# Varying a minibinder against an Alteromonadaceae chaperone

A methionine stands out on one helix of our target, a molecular chaperone from Alteromonadaceae. It offers a greasy foothold among lysines, glutamates and arginines, and both helices of a 68-residue minibinder settle against it.

Target sequence: MLSSAAMAAQKIGVVNVQGIFQSLPQAAVIQENIRNEFKDQIEEIGRMEKDIKYYMEKRERDAATMSDAERKELEDKLISLRDEYAGKTQPLQQQIQTRQGEERDKLLGLIKQAIDGIAEKENYDLVLNSNAVAYMAEANNLSQQVVDQVSKIK

Starting binder: SDEEIKEIIREVKAIIRFRLNHFAQIEFTWLKAAVRKAPDPDNPDPDDFRTPEELEELLAFLDRLEAQ

Folding the sequences together gives this model.
């Protein structure tokens, strides 16, 4: 029997985790669901930004012809908008980021399970993320197999 | 007063920059489809300042006002 060190080659796979996320139908559904969950708050923030622009433009255009009372009312409105905008924007972005992180962690778990399954069935010794790899043959690329497997999970 | 308005401008700009930094610092790629979805043709132009590009336009406008 012939034995050589060349016969001990490792079977290495590569995945593009970011590309997998972008290709999964669950990612699009999750993103739509998160957007819908926060739709009213997102629209409210947008209205505040539009109102701030409107009143700043009004001030720029009309200040020289406004009475002192009209000018103070406009400035009080801008103060109120600034306060409301600050008070709502930061918590909303934190809530969205929290929800995105929760869903990202779930999908990463499914991706890992798929990678583990493929590696076991096809005898891969190691699977690397593509950002650690300068070159691969397409035969080493497991990304589509992972997408196919994860996309079947409800 | 002009100084009060300039302070409001600076504070709003800081909030807008905070929102833009969160886009850049978080892996936001898979949220972009949900947040930056093209306007629905059956619903005219919703709120204008919800995309990074729209926030940058508002920021540029506020920069011009502050410089005056």
């Amino acid at each position: 029997m012939l034995s050589s060190a060349a016969m001990a080659a490792q079977k290495i796979g590569v995945v593009n985790v970011q590309g997998i996320f972008q290709s999964l139908p669950q990612a699009a559904v999750i993103q739509e669901n998160i957007r819908n969950e926060f739709k009213d708050q997102i629209e409210e923030i947008g209205r505040m930004e539009k109102d701030i622009k409107y009143y700043m433009e009004k001030r720029e255009r009309d200040a020289a012809t406004m009475s002192d009372a009209e000018r103070k009312e406009l400035e009080d409105k801008l103060i109120s908008l600034r306060d409301e905008y600050a008070g709502k924007t930061q918590p909303l972005q934190q809530q969205i980021q929290t929800r995105q992180g929760e869903e990202r962690d779930k999908l990463l778990g499914l991706i890992k399970q798929a990678i583990d399954g493929i590696a076991e069935k096809e005898n891969y010794d190691l699977v690397l993320n593509s950002n650690a790899v300068a070159y691969m043959a397409e035969a080493n690329n497991l990304s589509q197999q992972v997408v196919d497997q994860v996309s079947k999970i409800k | 007063s002009d100084e009060e308005i300039k302070e409001i401008i600076r504070e709003v700009k800081a909030i807008i920059r905070f929102r833009l930094n969160h886009f850049a610092q978080i892996e936001f790629t898979w949220l972009k489809a949900a947040v930056r979805k093209a306007p629905d043709p059956d619903n005219p132009d919703p709120d204008d300042f919800r995309t990074p590009e729209e926030l940058e336009e508002l920021l540029a406008f506020l920069d011009r006002l502050e410089a005056q």

All structures here are computer models, and every effect on binding is predicted from them rather than measured.

That methionine is the target's Met56. The binder meets it with Ile5 and Ile9 from its first helix, and Phe61 and Leu65 from its second. Each trial changes the binder and is compared with the running best, initially the starting design.

## Trial 1: Glycine in place of Leu31

Problem: What does glycine in place of Leu31 do to the interaction?

Solution: It tightens the predicted interaction greatly. Leucine, in the loop just past the first helix, rests on the target's Gln100, whereas glycine only grazes target Gln22. Elsewhere, binder Arg19 gains contact with target Ile45, and binder His22 trades a hydrogen bond to target Gln97 for packing against Gln93 and Ile96. Glycine's small size or backbone freedom may let the binder seat differently. This change carries forward.

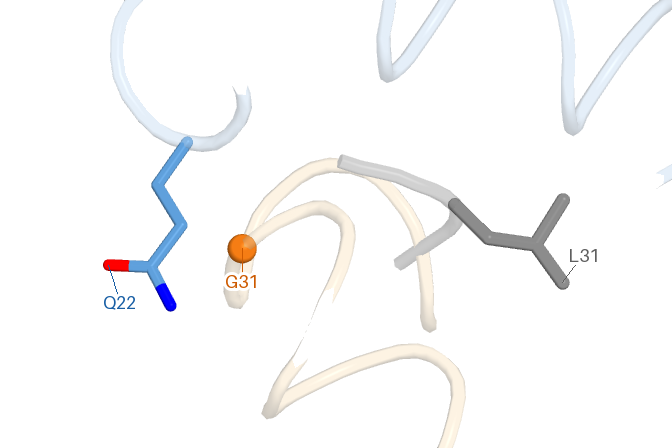
Glycine in place of Leu31 near target Gln22, with the old binder laid onto the new pose (old side chain gray, new orange, target residues blue). These views use one predicted model apiece and draw its polar contacts as dashes; the text counts only contacts that most of the models share.

## Trial 2: Threonine in place of His22

Problem: Would threonine in place of His22 be an upgrade?

Solution: No, the prediction is more of a wash. This first-helix histidine lies against the target's Gln93, Ile96 and Gln97 and hydrogen-bonds to Gln100. Threonine still touches Gln97 and hydrogen-bonds to it and Gln93, so these glutamines seem to accept either polar partner. His22 stays.

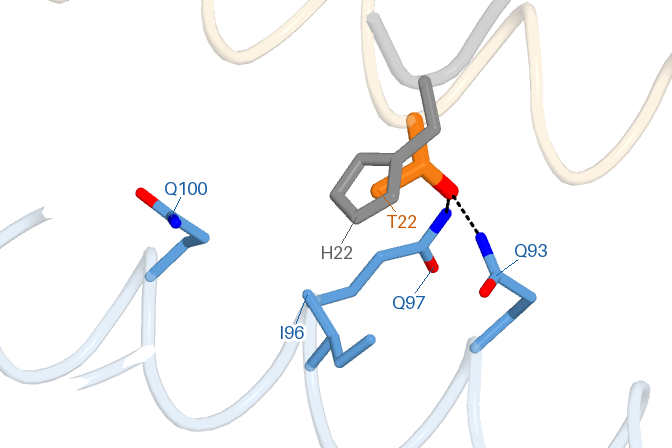
Threonine in place of His22, with target Gln93, Ile96, Gln97 and Gln100.

## Trial 3: Aspartate in place of Gly31

Problem: On a budget that covers only improvements, does aspartate in place of Gly31 qualify?

Solution: It doesn't; predicted binding drops sharply. Glycine's light touch on target Gln22 disappears, and aspartate finds no lasting partner. Binder Val12, Arg19 and His22 lose packing against target Arg82, Ile45 and Gln93, respectively. With leucine and aspartate both far behind, this loop position probably does best without a side chain. Gly31 stays.

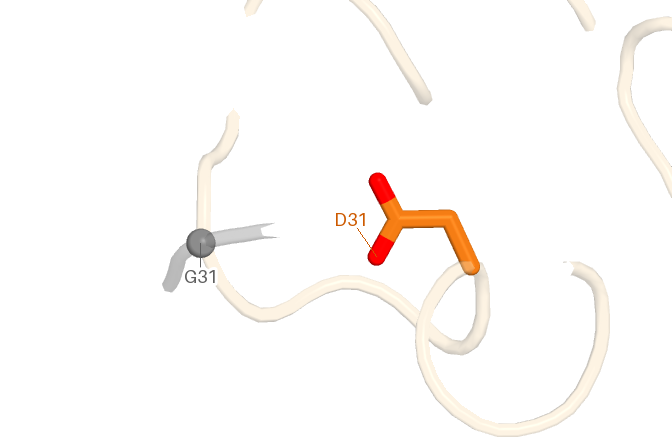
Aspartate in place of Gly31, with the old binder laid onto the new pose.

## Trial 4: Glycine in place of Arg36, glutamine in place of Phe49

Problem: Is binding worse with glycine in place of Arg36 and glutamine in place of Phe49?

Solution: No, it is predicted to be comparable. In the loop, both arginine and glycine merely brush the target's Arg35. Glutamine keeps phenylalanine's contact with that residue and adds target Ile42, suggesting the aromatic ring is dispensable in this pairing. Neither change is kept.

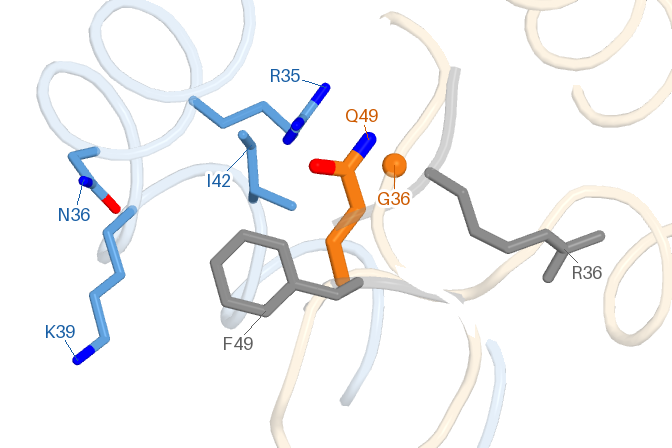
Glutamine in place of Phe49 and glycine in place of Arg36, with target Arg35, Asn36, Lys39 and Ile42.

## Trial 5: Glutamate in place of Asp48

Problem: What's the verdict on glutamate in place of Asp48?

Solution: Neutral, with predicted binding about the same. The loop aspartate sits against the target's Glu43, negative beside negative, while glutamate makes no stable contact. Relief from repulsion may offset the lost packing. Asp48 remains.

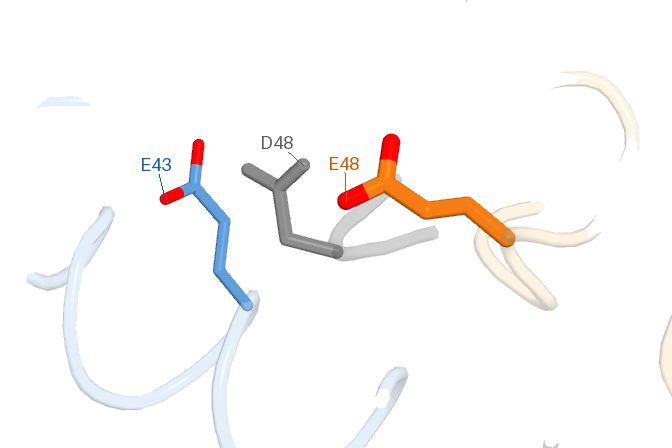
Glutamate in place of Asp48 near target Glu43, with the old binder laid onto the new pose.

## Trial 6: Leucine in place of Ile16, proline in place of Asp47

Problem: With leucine in place of Ile16 and proline in place of Asp47, is the binder at least as good as the running best?

Solution: Yes, it is predicted to match it. On the first helix, leucine shifts the contact from target Tyr85 to Glu49. In the loop, proline gives up a faint contact with target Lys50, while binder Phe49 picks up target Ile42. These exchanges appear to balance, and neither change carries forward.

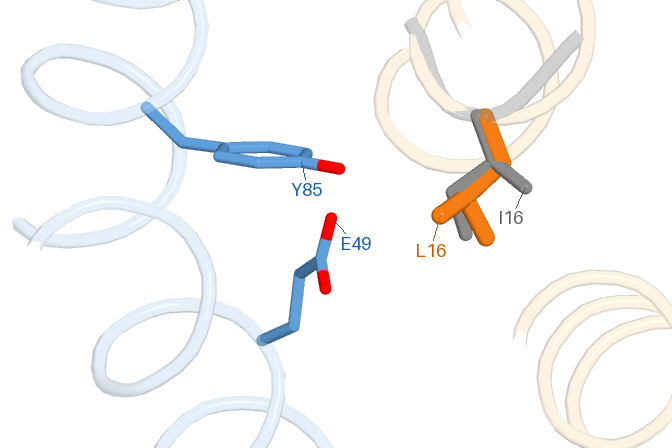
Leucine in place of Ile16, with target Glu49 and Tyr85.

## Trial 7: Asparagine in place of Gln68

Problem: What does asparagine in place of Gln68 do to the interaction?

Solution: Nothing notable; the modelled interaction holds. The binder's terminal glutamine hydrogen-bonds to target Glu60, which the shorter asparagine hardly reaches. A bond at a mobile chain end is probably worth little. Gln68 stays.

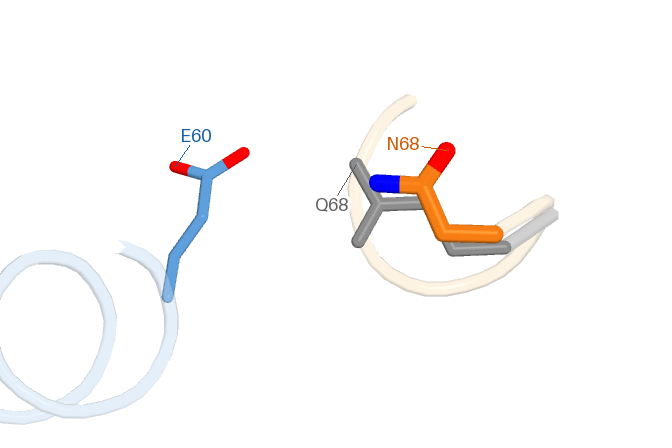
Asparagine in place of Gln68, with target Glu60.

## Trial 8: Valine in place of Ile5

Problem: Suppose we put valine in place of Ile5. Is that an upgrade?

Solution: No, computed binding is about level. Valine is one carbon smaller but touches the same target residues, Met56, Arg59 and Glu75. Either branched hydrophobic side chain seems sufficient here. Ile5 is retained.

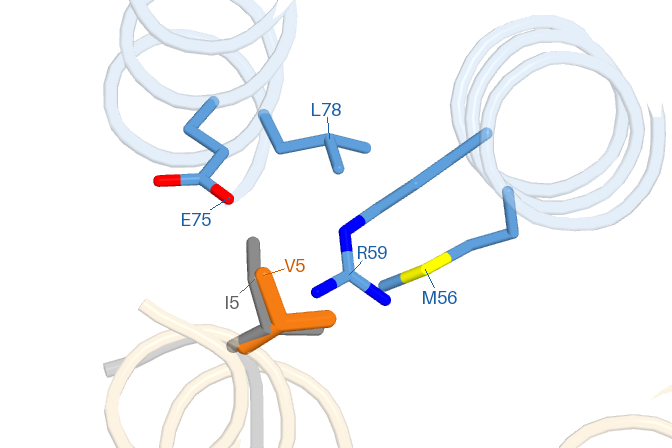
Valine in place of Ile5, with target Met56, Arg59, Glu75 and Leu78.

## Trial 9: Histidine in place of Phe28

Problem: Does histidine in place of Phe28 qualify as an improvement?

Solution: It doesn't; predicted binding is flat. Near the end of the first helix, both residues hydrogen-bond through their backbone to the target's Gln18 and Gln22. Histidine replaces packing against Gln18 with another hydrogen bond, and the flat result hints that the backbone matters more than the ring. Phe28 stays in the running best.

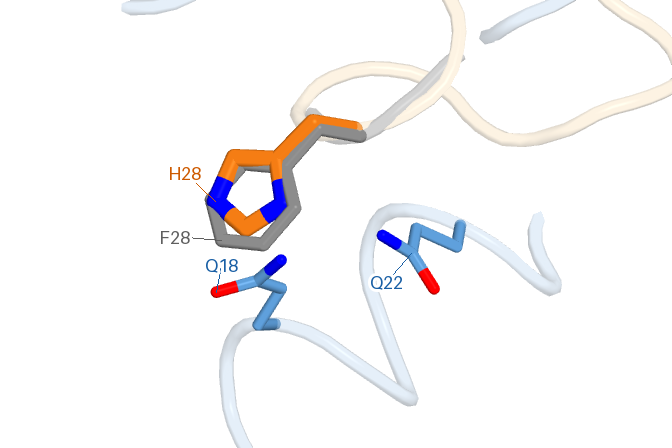
Histidine in place of Phe28, with target Gln18 and Gln22.

## Trial 10: Threonine in place of Arg19, alanine in place of Phe28

Problem: Is the variant with threonine in place of Arg19 and alanine in place of Phe28 worse than the running best?

Solution: No, it is predicted to bind better. Arginine, on the first helix, touches target Ile45 and Thr89 and forms a salt bridge with Glu49; threonine has no persistent partner. Alanine loses the ring's packing but keeps the backbone bonds to target Gln18 and Gln22.

Elsewhere, binder Ile5 gains target Leu78, while binder Val12 and His22 shed contacts. The contacts don't readily explain the gain, and neither change can take sole credit. Both carry forward.

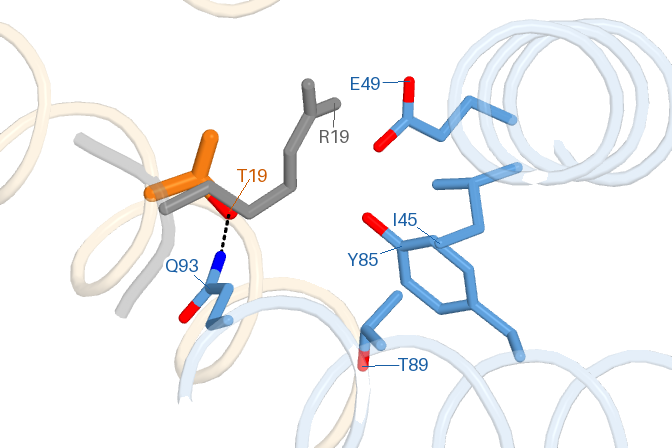
Threonine in place of Arg19, with target Ile45, Glu49, Tyr85, Thr89 and Gln93.

## Trial 11: Methionine in place of Ile9

Problem: What's the verdict on methionine in place of Ile9?

Solution: Neutral. Predicted binding is essentially unchanged. Both side chains lean on the target's Met56, which seems to accept either a branched or a flexible hydrophobic neighbour here. Ile9 remains.

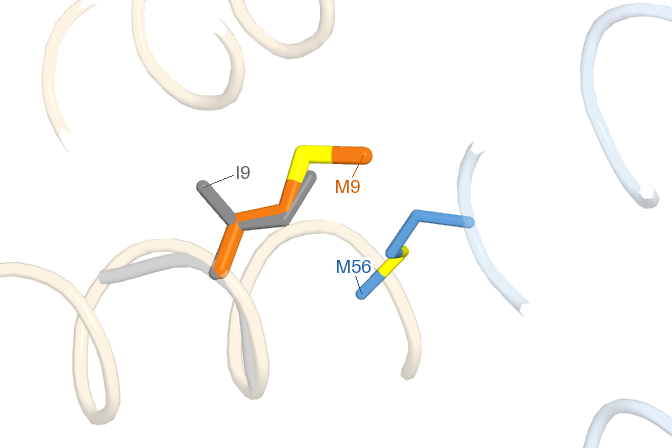
Methionine in place of Ile9, with target Met56.

## Trial 12: Glycine in place of Gln68

Problem: Does glycine in place of Gln68 meet the bar set by the running best?

Solution: Yes, it matches it in the prediction. The hydrogen bond to target Glu60 vanishes with the side chain. As with asparagine, that bond looks expendable. The running best is unchanged.

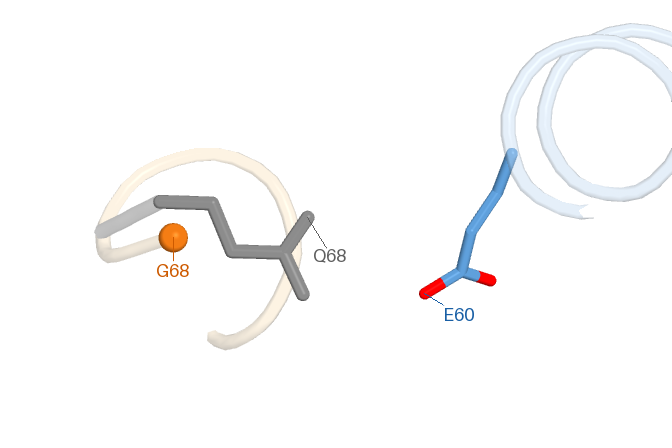
Glycine in place of Gln68, with target Glu60.

## Trial 13: Phenylalanine in place of Ile8

Problem: How does phenylalanine in place of Ile8 affect the interaction?

Solution: It loosens the predicted interaction. Isoleucine nestles against the target's Leu78, Ile79 and Arg82. The ring keeps Leu78 and Arg82 but leaves Ile79 for Ile52 and Met56. Meanwhile, binder Ile5 loses target Met56 and Leu78, and binder Val12 shifts from target Tyr85 to Arg82. The extra bulk probably displaces its neighbours on the first helix. Ile8 stays.

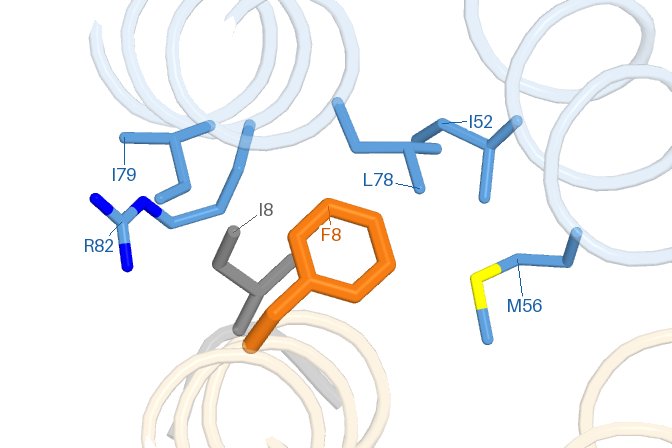
Phenylalanine in place of Ile8, with target Ile52, Met56, Leu78, Ile79 and Arg82.

## Trial 14: Alanine in place of Leu58

Problem: Would alanine in place of Leu58 be an upgrade?

Solution: No, it is a predicted downgrade. From the second helix, leucine lies against the target's Glu49 and Lys53, whose charged tips sit on hydrocarbon stems. Alanine makes no lasting contact, probably because it is too short to cover those stems. Leu58 is retained.

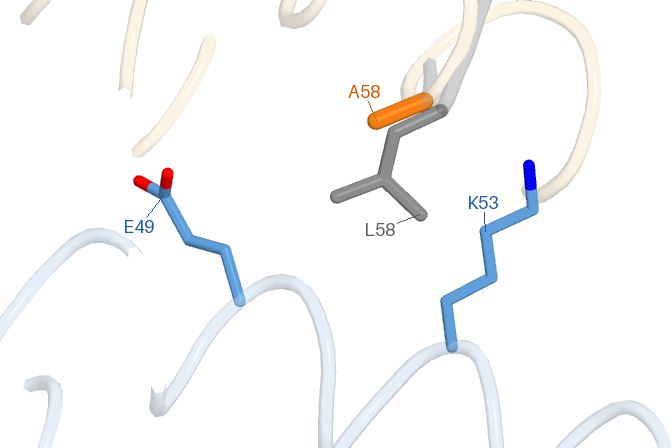
Alanine in place of Leu58, with target Glu49 and Lys53.

## Trial 15: Phenylalanine in place of both Thr29 and Trp30

Problem: If only improvements make the budget, does phenylalanine in place of both Thr29 and Trp30 qualify?

Solution: It doesn't; computed binding goes down. At the end of the first helix, tryptophan sits among the target's Phe21, Ala27, Ile30, Gln31, Gln100, Glu103 and Arg104. The smaller ring loses Gln100 and Glu103. Binder position 29 trades its backbone bond to target Gln18 for packing against Phe21 and Arg104, and binder Asp45 loses its salt bridge to target Arg35. Either change could be responsible, and neither is kept.

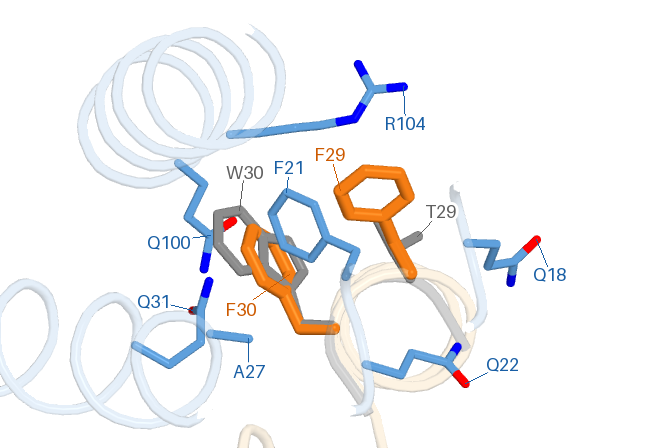
Phenylalanine in place of Thr29 and Trp30, with target residues including Gln18, Phe21, Gln100 and Arg104.

## Trial 16: Serine in place of Thr29, tryptophan in place of Phe61

Problem: Is binding worse with serine in place of Thr29 and tryptophan in place of Phe61?

Solution: Yes, it is predicted to be worse. Serine preserves the backbone bond to target Gln18, and tryptophan keeps phenylalanine's contacts with target Lys53, Met56 and Glu57. Binder Ile5 loses target Leu78 as binder Ile8 gains target Met56, but the contacts offer no clear cause. Both changes are dropped.

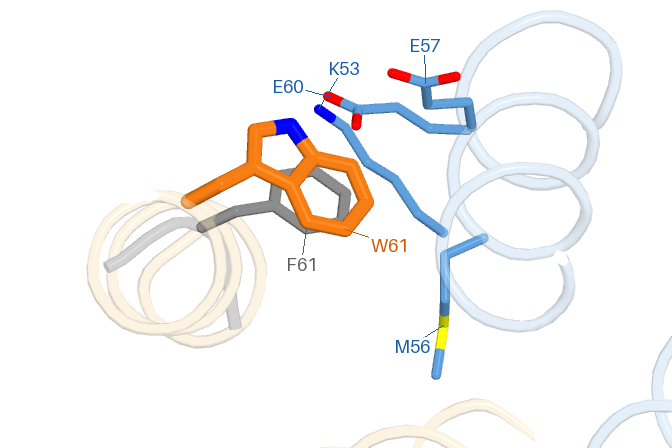
Tryptophan in place of Phe61, with target Lys53, Met56, Glu57 and Glu60.

## Trial 17: Tyrosine in place of Asp47

Problem: What's the verdict on tyrosine in place of Asp47?

Solution: Neutral, with expected binding about the same. In the current running best, this loop aspartate touches the target's Arg35 and forms a salt bridge with it. Tyrosine gives up the bridge but rests on both Arg35 and Ile42, plausibly an even trade. Asp47 stays.

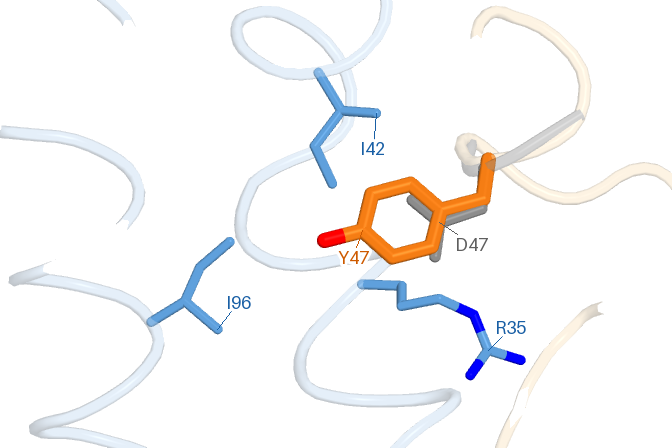
Tyrosine in place of Asp47, with target Arg35, Ile42 and Ile96.

## Trial 18: Histidine in place of Ile16, methionine in place of Phe61

Problem: With histidine in place of Ile16 and methionine in place of Phe61, is the binder at least as good as the running best?

Solution: No, its predicted binding falls far short. Where isoleucine now only skims the target's Tyr85, histidine hydrogen-bonds to it and packs against both it and Glu49. Methionine keeps target Lys53 and Met56 but loses Glu57. In the loop, binder Ala34 and Asp45 lose their bonds to target Arg35. Burying a polar ring or removing a flat hydrophobic one could each be costly, and this pair can't separate the effects. Neither is kept.

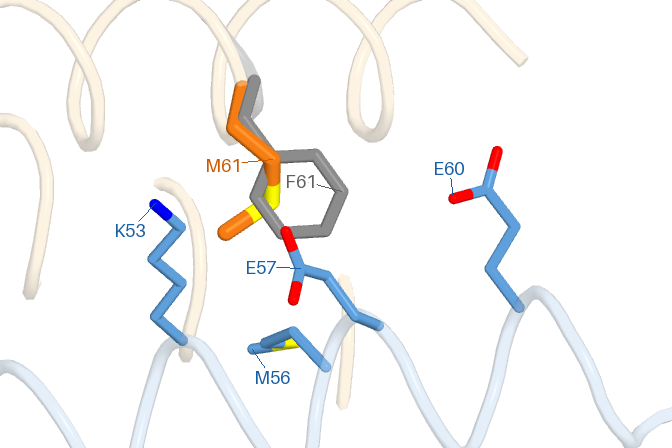
Methionine in place of Phe61, with target Lys53, Met56, Glu57 and Glu60.

## The overall best

The best design carries threonine in place of Arg19, alanine in place of Phe28 and glycine in place of Leu31. It is predicted to bind far better than the start, and its interface is modelled with confidence.

Final binder: SDEEIKEIIREVKAIIRFTLNHFAQIEATWGKAAVRKAPDPDNPDPDDFRTPEELEELLAFLDRLEAQ

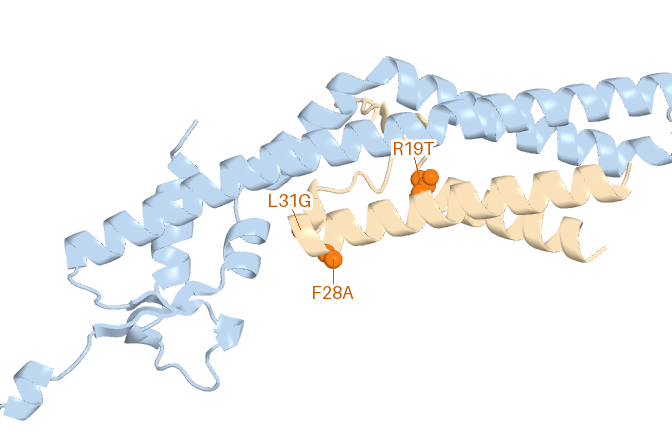
The whole final complex, with the target pale blue, the binder pale orange and side chains that differ from the start as orange spheres.

## What this target wants from a binder

The predictions favor hydrophobic helix faces around the target's Met56, Leu78 and Tyr85. On the binder's first helix, Ile5, Ile8, Ile9, Val12 and Ile15 supply moderately sized aliphatic side chains, with valine tolerated at 5 and methionine at 9. On the second, Leu58 and Phe61 cover the stretch around target Lys53. Avoid phenylalanine's bulk at binder position 8 and alanine's short reach at 58.

Where the binder's first helix ends, the models favor backbone hydrogen bonds to target Gln18 and Gln22, with binder Trp30 set between target Phe21 and Arg104. The binder's Trp30 and Phe61 are prudent to keep, although each is replaced only alongside another change. The clearest preference is for glycine at position 31, where leucine and aspartate should be avoided.

Smaller side chains at binder positions 19 and 28 are favored as a pair. Positions 22, 47, 48 and 68 tolerate the alternatives tried, so a hydrogen bond or salt bridge gained or lost there is, by itself, a poor guide to predicted binding.